Designing a minibinder against protein-export protein SecB 2

The binder covers an exposed β-strand of protein-export protein SecB 2, together with a neighboring loop and helix. It is a 63-residue miniprotein whose first strand pairs with the target's strand through backbone hydrogen bonds, while its second strand and its helix add further contacts. All structures and binding effects described here are computed predictions rather than measurements.

Target sequence: MPDENKQPLFQIQRVYLKGLSLEQPNSPAIFLEEQSPTLEVAVSTIAEQQADGIFESTVTVSVTAKIRDKVAFLVEAKQSGIFEIRHLPAEQLNPALGIGCPTILYPYLRANIADAITRAGFPPVHLSEINFQAFYLQQQKNKMATQPGQTAEEPAMALEQE

Starting binder sequence: NNKSNRRRLPVMVIVIIYKDGEPVVTPSKMFEVEEGGEEEIRRQIEELKEAAEKKVKELEARQ

Folding the sequences together gives this model.
Amino acid sequence: MPDENKQPLFQIQRVYLKGLSLEQPNSPAIFLEEQSPTLEVAVSTIAEQQADGIFESTVTVSVTAKIRDKVAFLVEAKQSGIFEIRHLPAEQLNPALGIGCPTILYPYLRANIADAITRAGFPPVHLSEINFQAFYLQQQKNKMATQPGQTAEEPAMALEQE
Amino acid sequence: NNKSNRRRLPVMVIVIIYKDGEPVVTPSKMFEVEEGGEEEIRRQIEELKEAAEKKVKELEARQ
Repeated sequence: MPDENKQPLFQIQRVYLKGLSLEQPNSPAIFLEEQSPTLEVAVSTIAEQQADGIFESTVTVSVTAKIRDKVAFLVEAKQSGIFEIRHLPAEQLNPALGIGCPTILYPYLRANIADAITRAGFPPVHLSEINFQAFYLQQQKNKMATQPGQTAEEPAMALEQE
Repeated sequence: NNKSNRRRLPVMVIVIIYKDGEPVVTPSKMFEVEEGGEEEIRRQIEELKEAAEKKVKELEARQ
């Protein structure tokens, strides 16, 4: 007998590097600097429905490294995955897309960023863990408590140490 | 038809500034985008970067 009643499904169909860029506007002179760079890291997540039950989730990371106000490097990577998501309660879709998918993709992205920086001739940068659940829950809490127009509170504990 | 709502999916943006290997500020924002939202995401990231830099300068001025 088939037991295929609407069972929840969350399945990774494909994981791929969607985009990668690297710029070094001040090489070779920048390699003479002894000082460690300051890093500015921007992370964004987006999901797009591709078909019924099929989503592309992408985590994008941009890293800008500076030494004494000169850019050492700029790296951007887009880590994507195709996810099949079916038969979840309606209220669970956004958490799956906003927490689950980025959490799965981020380790791949960390590796791609570290590799790119190494190939650029710098010591690798291993991005910190990100607790996507903590950021997501903080944003949900802020929407309920503060209503539109207020800036979200920073969750310092959302960055996990190694 | 009279109804034009499309599914809007949440976007999360996070900016982290590291000094001496340690994260010092981590502003974030969640919002929804419509079709073609890449430009809006870029705008929001730039706004968050500016906020992060301002906060770093404020923290440094207190020391």

Each variant makes one swap in the binder and is compared with the parent sequence, meaning the best design up to that point. The starting binder is the first parent.

1. What does Ile16Val do in the binder's first strand? Ile16 forms a backbone hydrogen bond with target Val41 and rests against target Leu159. Result: The variant comes out behind in the prediction and is set aside. Valine keeps the backbone bond but loses Leu159, and binder Thr26 loses its contacts with target Glu154 and Leu159. The shorter side chain probably fills this space less well.

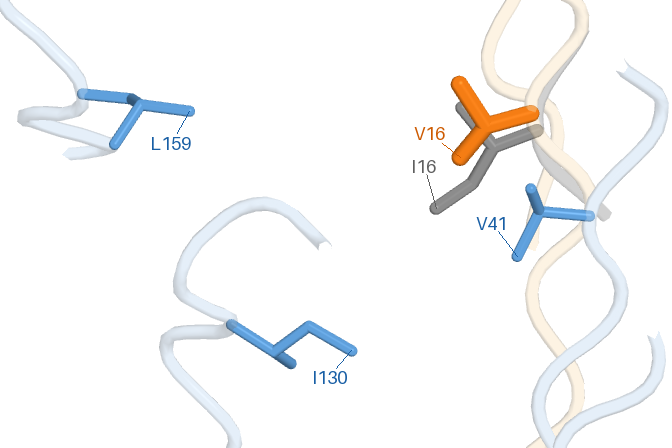
Ile16Val with target Val41, Ile130 and Leu159, showing the old side chain in gray, the new one in orange and target residues in blue. The close-ups each come from a single predicted structure, whose polar contacts are dashed; the text follows the consensus of the predictions, so the two can differ.

2. How does Val15Leu fare? Val15, also in the first strand, lies against target Ala42. Result: Predicted affinity is lower, so valine stays. Leucine still touches Ala42 and also reaches target Glu40. A nonpolar contact with an acidic residue may be too little compensation for giving up valine, whose β-branched shape suits a strand.

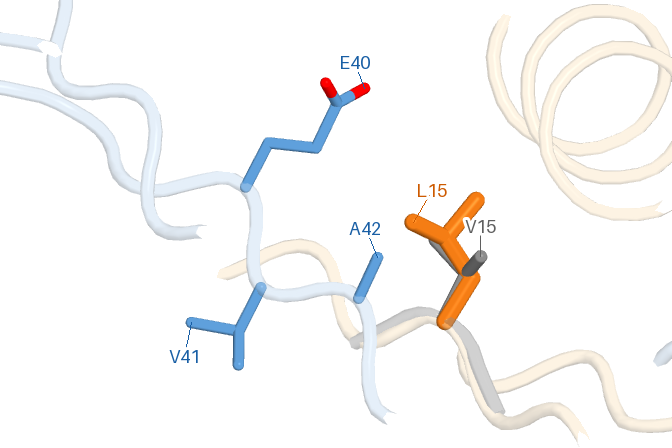
Val15Leu beside target Glu40, Val41 and Ala42.

3. What follows from Ile45Ser in the binder's helix? Ile45 only grazes target Ala42 and Ser44. Result: The swap is predicted to destabilize the complex and is dropped. Serine makes no lasting target contact. Elsewhere, binder Met12 gains target Tyr136 and binder Pro10 loses target Asn94. Isoleucine may help seat the helix against the binder's own strands, a job for which a small polar residue is poorly suited.

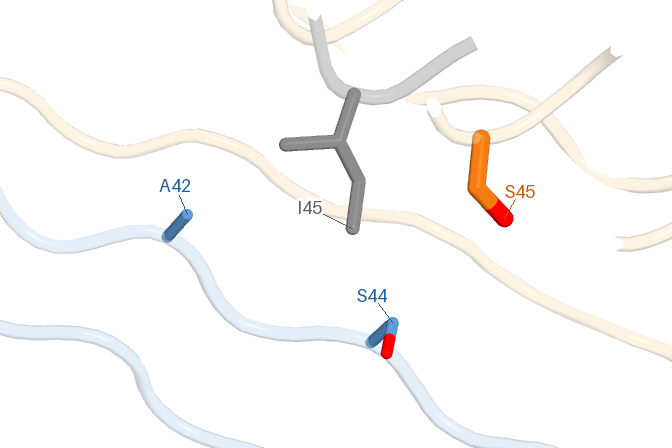
Ile45Ser near target Ala42 and Ser44.

4. Does reversing a charge with Arg7Glu matter? Arg7 sits in a binder loop and brushes target Gln49 and Leu93. Result: Predicted affinity is about the same, and the parent sequence stands. Glutamate finds no steady partner on the target, which suggests that arginine's light contacts contribute little.

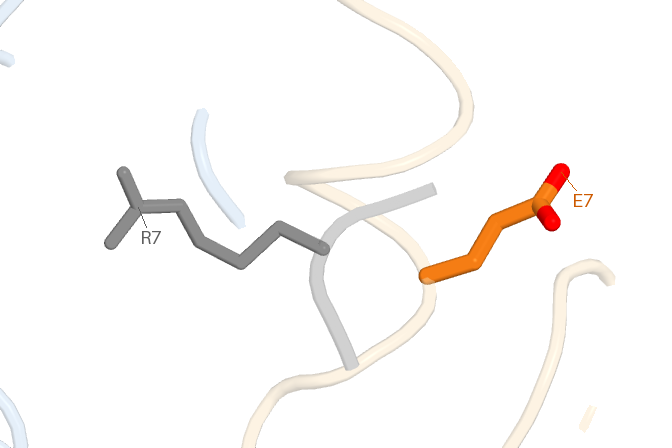
Arg7Glu with the old binder laid onto the new pose and no target residue close enough to be drawn.

5. What is the effect of Lys55His? From the binder's helix, Lys55 forms a salt bridge with target Glu154. Result: The swap is predicted to be tolerated, but it brings no gain and is not kept. Histidine has no steady target contact, binder Thr26 loses its hydrogen bond to Glu154, and binder Tyr18 gains packing against target Ser128. Glu154 lies near the end of the target chain, where mobility may make a salt bridge worth little.

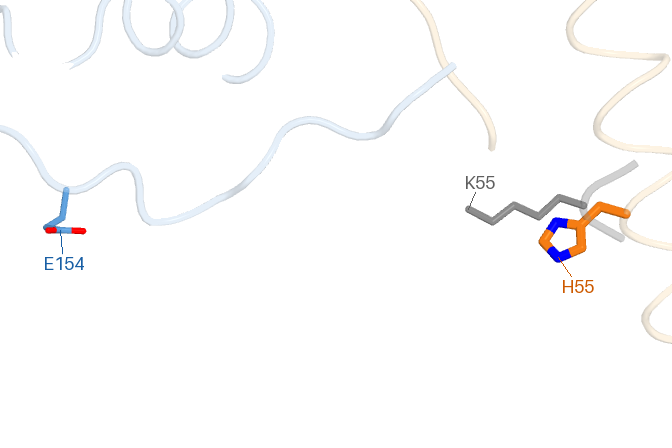
Lys55His with target Glu154.

6. How does the second strand respond to Ser28Leu? Binder Ser28 touches target Phe135 and hydrogen-bonds to target Gln139. Result: The variant comes out level in the prediction, leaving the parent sequence in place. Leucine keeps Phe135, meets target Ala156, Met157 and Ala158, and forms a backbone hydrogen bond with Ala156. The hydrogen bonds to Gln139 from this position and from binder Met30 disappear, as does the one from binder Thr26 to target Glu154. Gains and losses plausibly cancel.

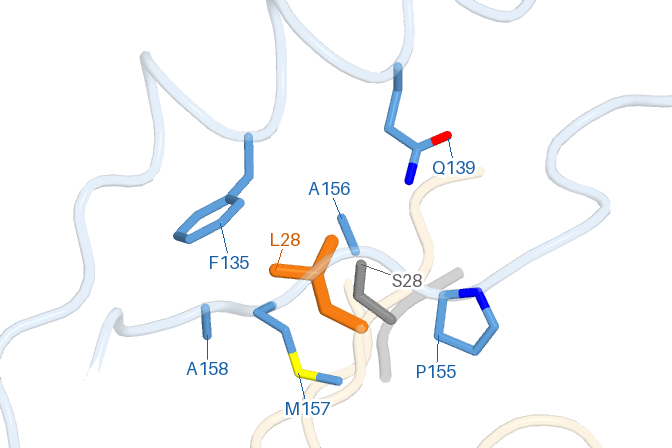
Ser28Leu among target Phe135, Gln139, Ala156, Met157 and Ala158.

7. What happens with Lys49His? Lys49, in the binder's helix, leans on target Glu40. Result: The modelled interaction is essentially unchanged, and lysine is retained. Histidine both touches Glu40 and hydrogen-bonds to it. Binder Ser28 gains a backbone hydrogen bond to target Gln139, while binder Thr26 loses its bond to target Glu154. One reasonable partner for a carboxylate seems to have replaced another.

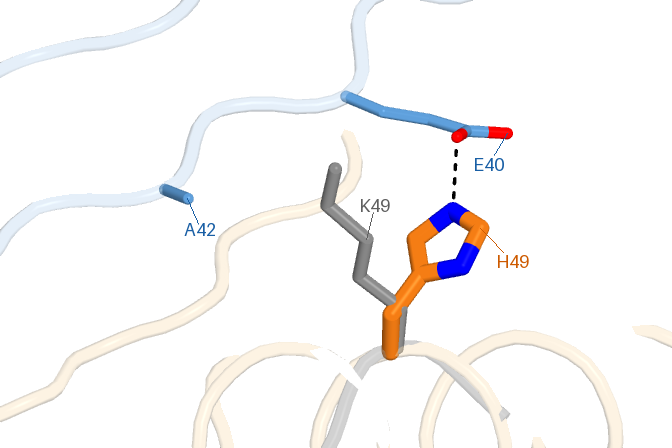
Lys49His next to target Glu40 and Ala42.

8. What does an aromatic ring do in Ile16Tyr? Binder Ile16 pairs with the backbone of target Val41 and contacts target Leu159. Result: The modelled interaction gets weaker, so isoleucine stays. Tyrosine keeps the backbone bond and trades Leu159 for packing against target Val41, Val43 and Ile130. Binder Glu38 ends up near the like-charged target Glu48, and binder Thr26 loses its bond to target Glu154. Fitting the ring in may disturb how the rest of the binder sits.

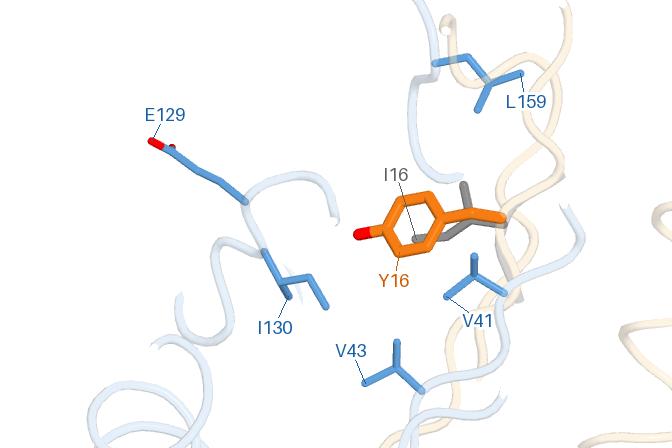
Ile16Tyr with target Val41, Val43, Ile130 and Leu159.

9. Does Glu22His make a difference? Glu22 belongs to the binder's second strand and has no persistent contact with the target. Result: The prediction puts the variant about even with the parent sequence, which is retained. Histidine does not engage the target either, probably explaining the tie. Backbone hydrogen bonds from binder Thr26 to target Glu154 and from binder Met30 to target Gln139 drop out at no evident cost.

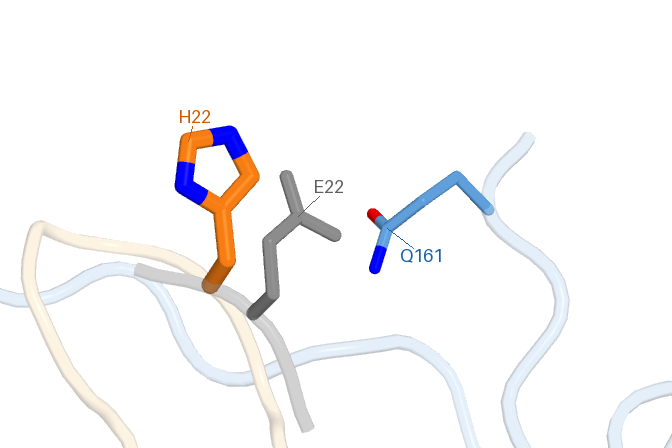
Glu22His with target Gln161.

10. How does Ser28Thr compare? The binder's serine sits against target Phe135 and shares a hydrogen bond with target Gln139. Result: This swap is predicted to be damaging and is not carried forward. Threonine keeps Phe135 but, despite its hydroxyl group, loses the bond to Gln139. Binder Thr26 also loses its bond to target Glu154. Leucine gives up these bonds too, but it adds contacts that may compensate, whereas threonine adds none.

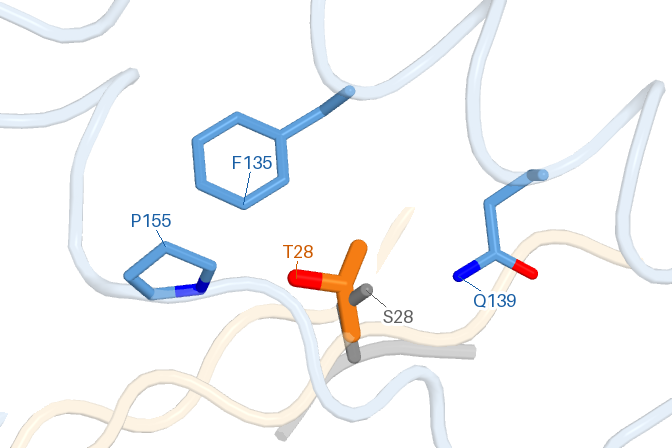
Ser28Thr beside target Phe135, Gln139 and Pro155.

11. What comes of Ile14Phe in the middle of the first strand? Binder Ile14 pairs with the backbone of target Val43 and nestles against target Ile130 and Phe135. Result: The variant falls behind in the prediction, and the parent sequence stays. Phenylalanine keeps those contacts and adds packing with target Val43 and Phe132. Binder Met30 gains Phe135 but loses its hydrogen bond to target Gln139, and binder Thr26 loses target Glu154 and Leu159. The larger ring may unsettle the neighboring second strand.

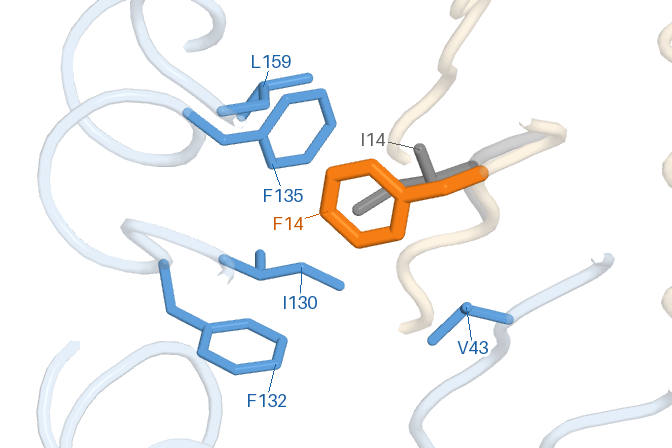
Ile14Phe among target Val43, Ile130, Phe132 and Phe135.

12. Where does Val13Leu rank? Val13, in the binder's first strand, touches target Ser44. Result: It comes out ahead in the prediction and becomes the parent sequence. Leucine still touches Ser44, while binder Met12 now packs against target Thr45 and binder Ile45 against target Ala42. The longer side chain may help both strand and helix settle onto the target. The bond from binder Thr26 to target Glu154 is lost here too, so it appears dispensable.

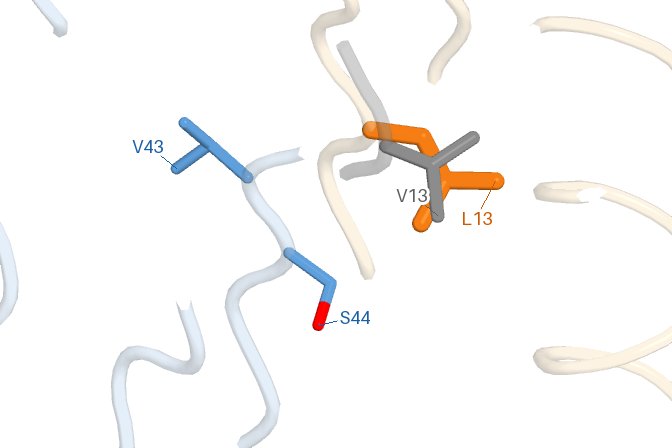
Val13Leu next to target Val43 and Ser44.

13. With Leu13 in place, what does Ile16Leu do? Binder Ile16 has its backbone bond to target Val41 and its contact with target Leu159. Result: Predicted affinity is far lower, and the swap is discarded. Leucine keeps both contacts and adds packing against Val41, but binder Met12, Met30 and Ile45 lose their packing with target Thr45, Gln140 and Ala42, respectively. Since leucine and isoleucine are the same size, the position of the branch probably matters.

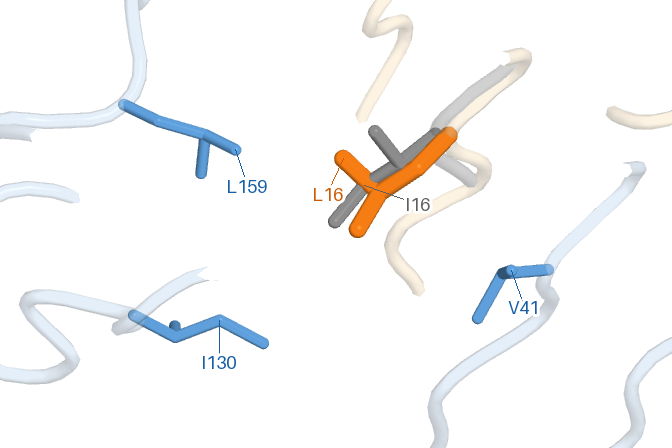
Ile16Leu with target Val41, Ile130 and Leu159.

14. How does Ile16Tyr behave in the parent sequence carrying Leu13? The isoleucine it replaces again contacts target Val41 and Leu159. Result: The modelled interaction gets much weaker, so Ile16 remains. Tyrosine keeps the backbone bond and packs only against Val41, and the binder shifts on the target. Binder Glu53 gains contact with target Glu40, but binder Pro10 loses target Asn94, and binder Met12 loses packing and a hydrogen bond with target Thr45. Taken with valine and leucine, this suggests a site sensitive to both size and shape.

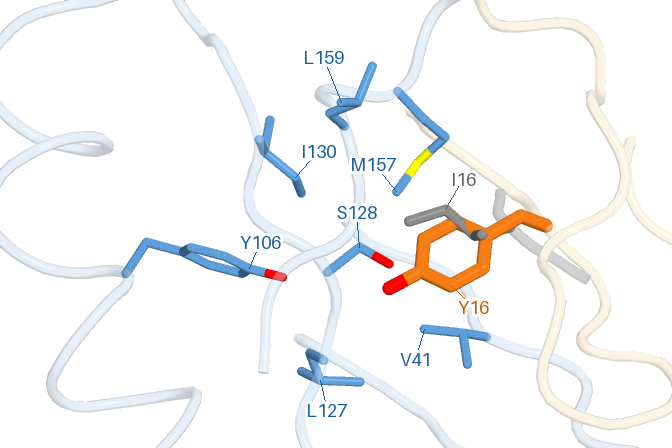
Ile16Tyr among target Val41, Tyr106, Leu127, Ile130 and Leu159.

15. What does Glu53Arg change in the binder's helix? Glu53 lies close to target Glu40, which is also negatively charged. Result: The swap is predicted to stabilize the complex and joins Leu13 in the parent sequence. Arginine lies against Glu40 and forms a salt bridge with it. Turning repulsion into attraction probably outweighs both arginine's nearness to the positive target Lys66 and the packing that binder Pro10, Met12 and Leu13 lose with target Asn94, Thr45 and Ser44, respectively.

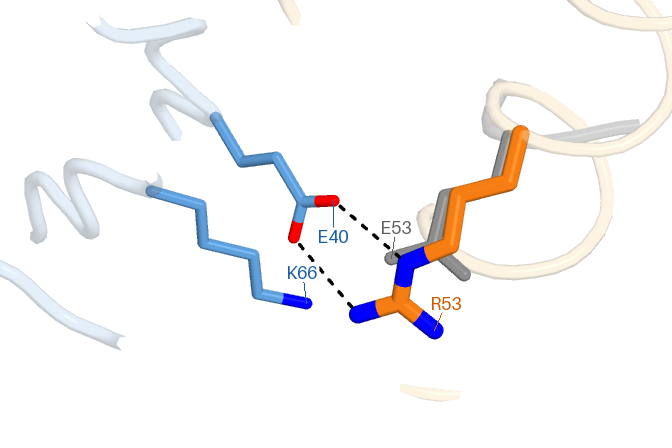
Glu53Arg with target Glu40 and Lys66.

16. How does Lys29Phe turn out? Lys29, in the binder's second strand, makes only glancing contact with target Gln139 and Gly149. Result: Predicted affinity is lower, and lysine is kept. Phenylalanine merely skims Gln139. Binder Leu13 regains target Ser44, while binder Arg53 loses its packing against target Glu40. The ring apparently finds no pocket, so this position may be better served by a polar residue.

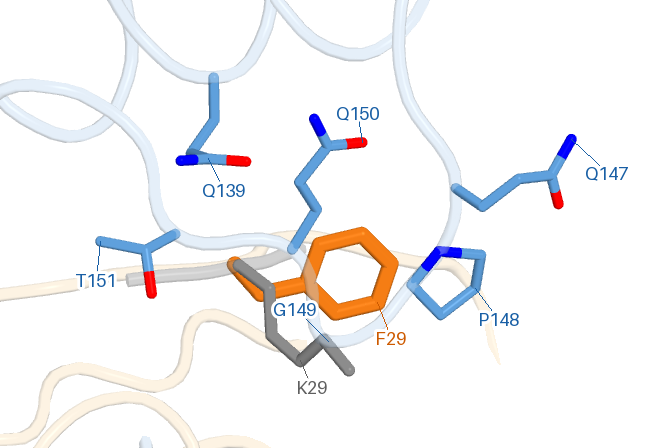
Lys29Phe near target Gln139 and the stretch from Gln147 to Thr151.

17. What is the effect of Arg7Thr? In the current parent sequence, this binder loop arginine rests against target Gln49. Result: The swap is predicted to be tolerated, with no advantage, and is not adopted. Threonine makes no lasting target contact. As with glutamate here, the likely reading is that the position contributes little.

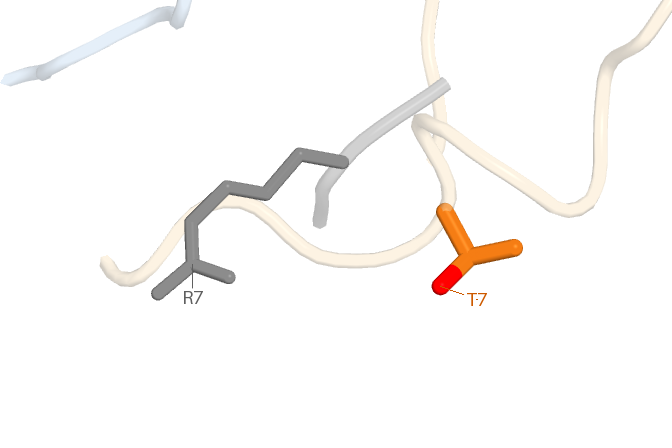
Arg7Thr with the old binder superimposed on the new pose and no target residue near enough to be drawn.

18. What does Pro27Leu do in the second strand? Binder Pro27 lightly touches target Thr151 and Ala152. Result: The swap is predicted to be advantageous and enters the parent sequence. Leucine itself has no steady target contact. However, binder Thr26 now meets target Phe135, binder Glu38 forms a salt bridge with target Lys78, and binder Leu9 gains target Ile46 as binder Ile41 loses it. The benefit is probably indirect: proline lacks a backbone NH and fits strands poorly, so replacing it may let the sheet sit more comfortably.

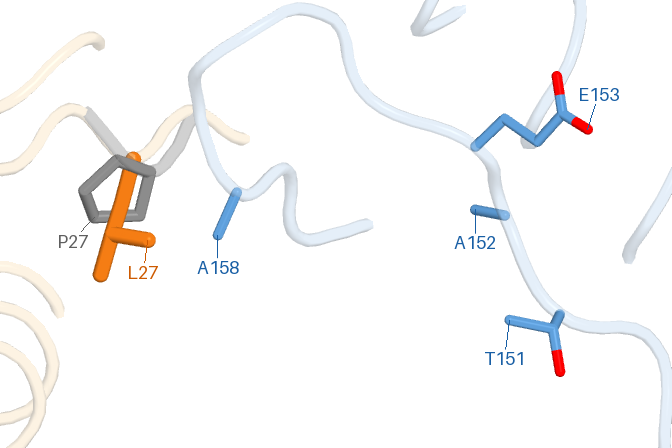
Pro27Leu with target Thr151, Ala152, Glu153 and Ala158.

The best design overall carries Val13Leu, Pro27Leu and Glu53Arg. It comes out far ahead of the starting binder in the prediction, and its interface is modelled with confidence.

Final binder sequence: NNKSNRRRLPVMLIVIIYKDGEPVVTLSKMFEVEEGGEEEIRRQIEELKEAARKKVKELEARQ

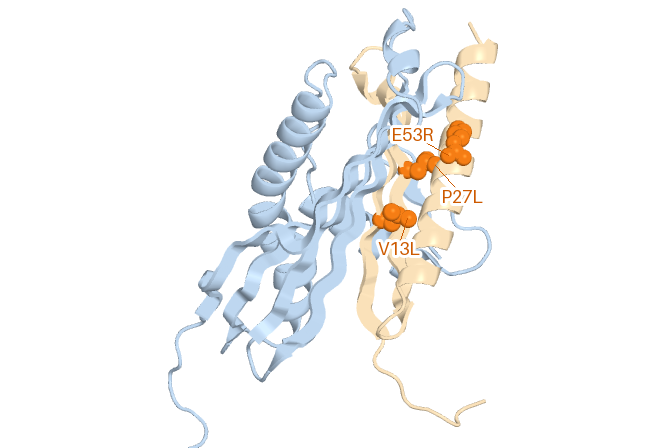
The whole final complex, with the target in pale blue, the binder in pale orange and the side chains changed by Val13Leu, Pro27Leu and Glu53Arg as orange spheres.

What does this target want from a binder? The predictions favor a strand in which binder Met12, Ile14, Ile16 and Tyr18 pair with the backbone of target Thr45, Val43, Val41 and Leu39, respectively. Isoleucine is preferred at binder positions 14 and 16, valine at 15 and leucine at 13. Target Phe135 and Gln139 form a second anchor, covered by binder Met12, Ile14, Thr26, Ser28 and Met30. Position 28 is suited by a small hydrogen-bonding serine, although leucine is tolerated.

Around this core, the predictions favor leucine over proline at binder position 27, a bulky nonpolar residue at 45, and complementary charges in the helix, with binder Arg53 facing target Glu40 and binder Glu38 facing target Lys78. They are indifferent to the swaps tried at binder positions 7, 22, 49 and 55. They disfavor an acidic residue at 53, threonine at 28, aromatic rings at 14 and 29, and above all the replacements tried for Ile16, even those that add contacts.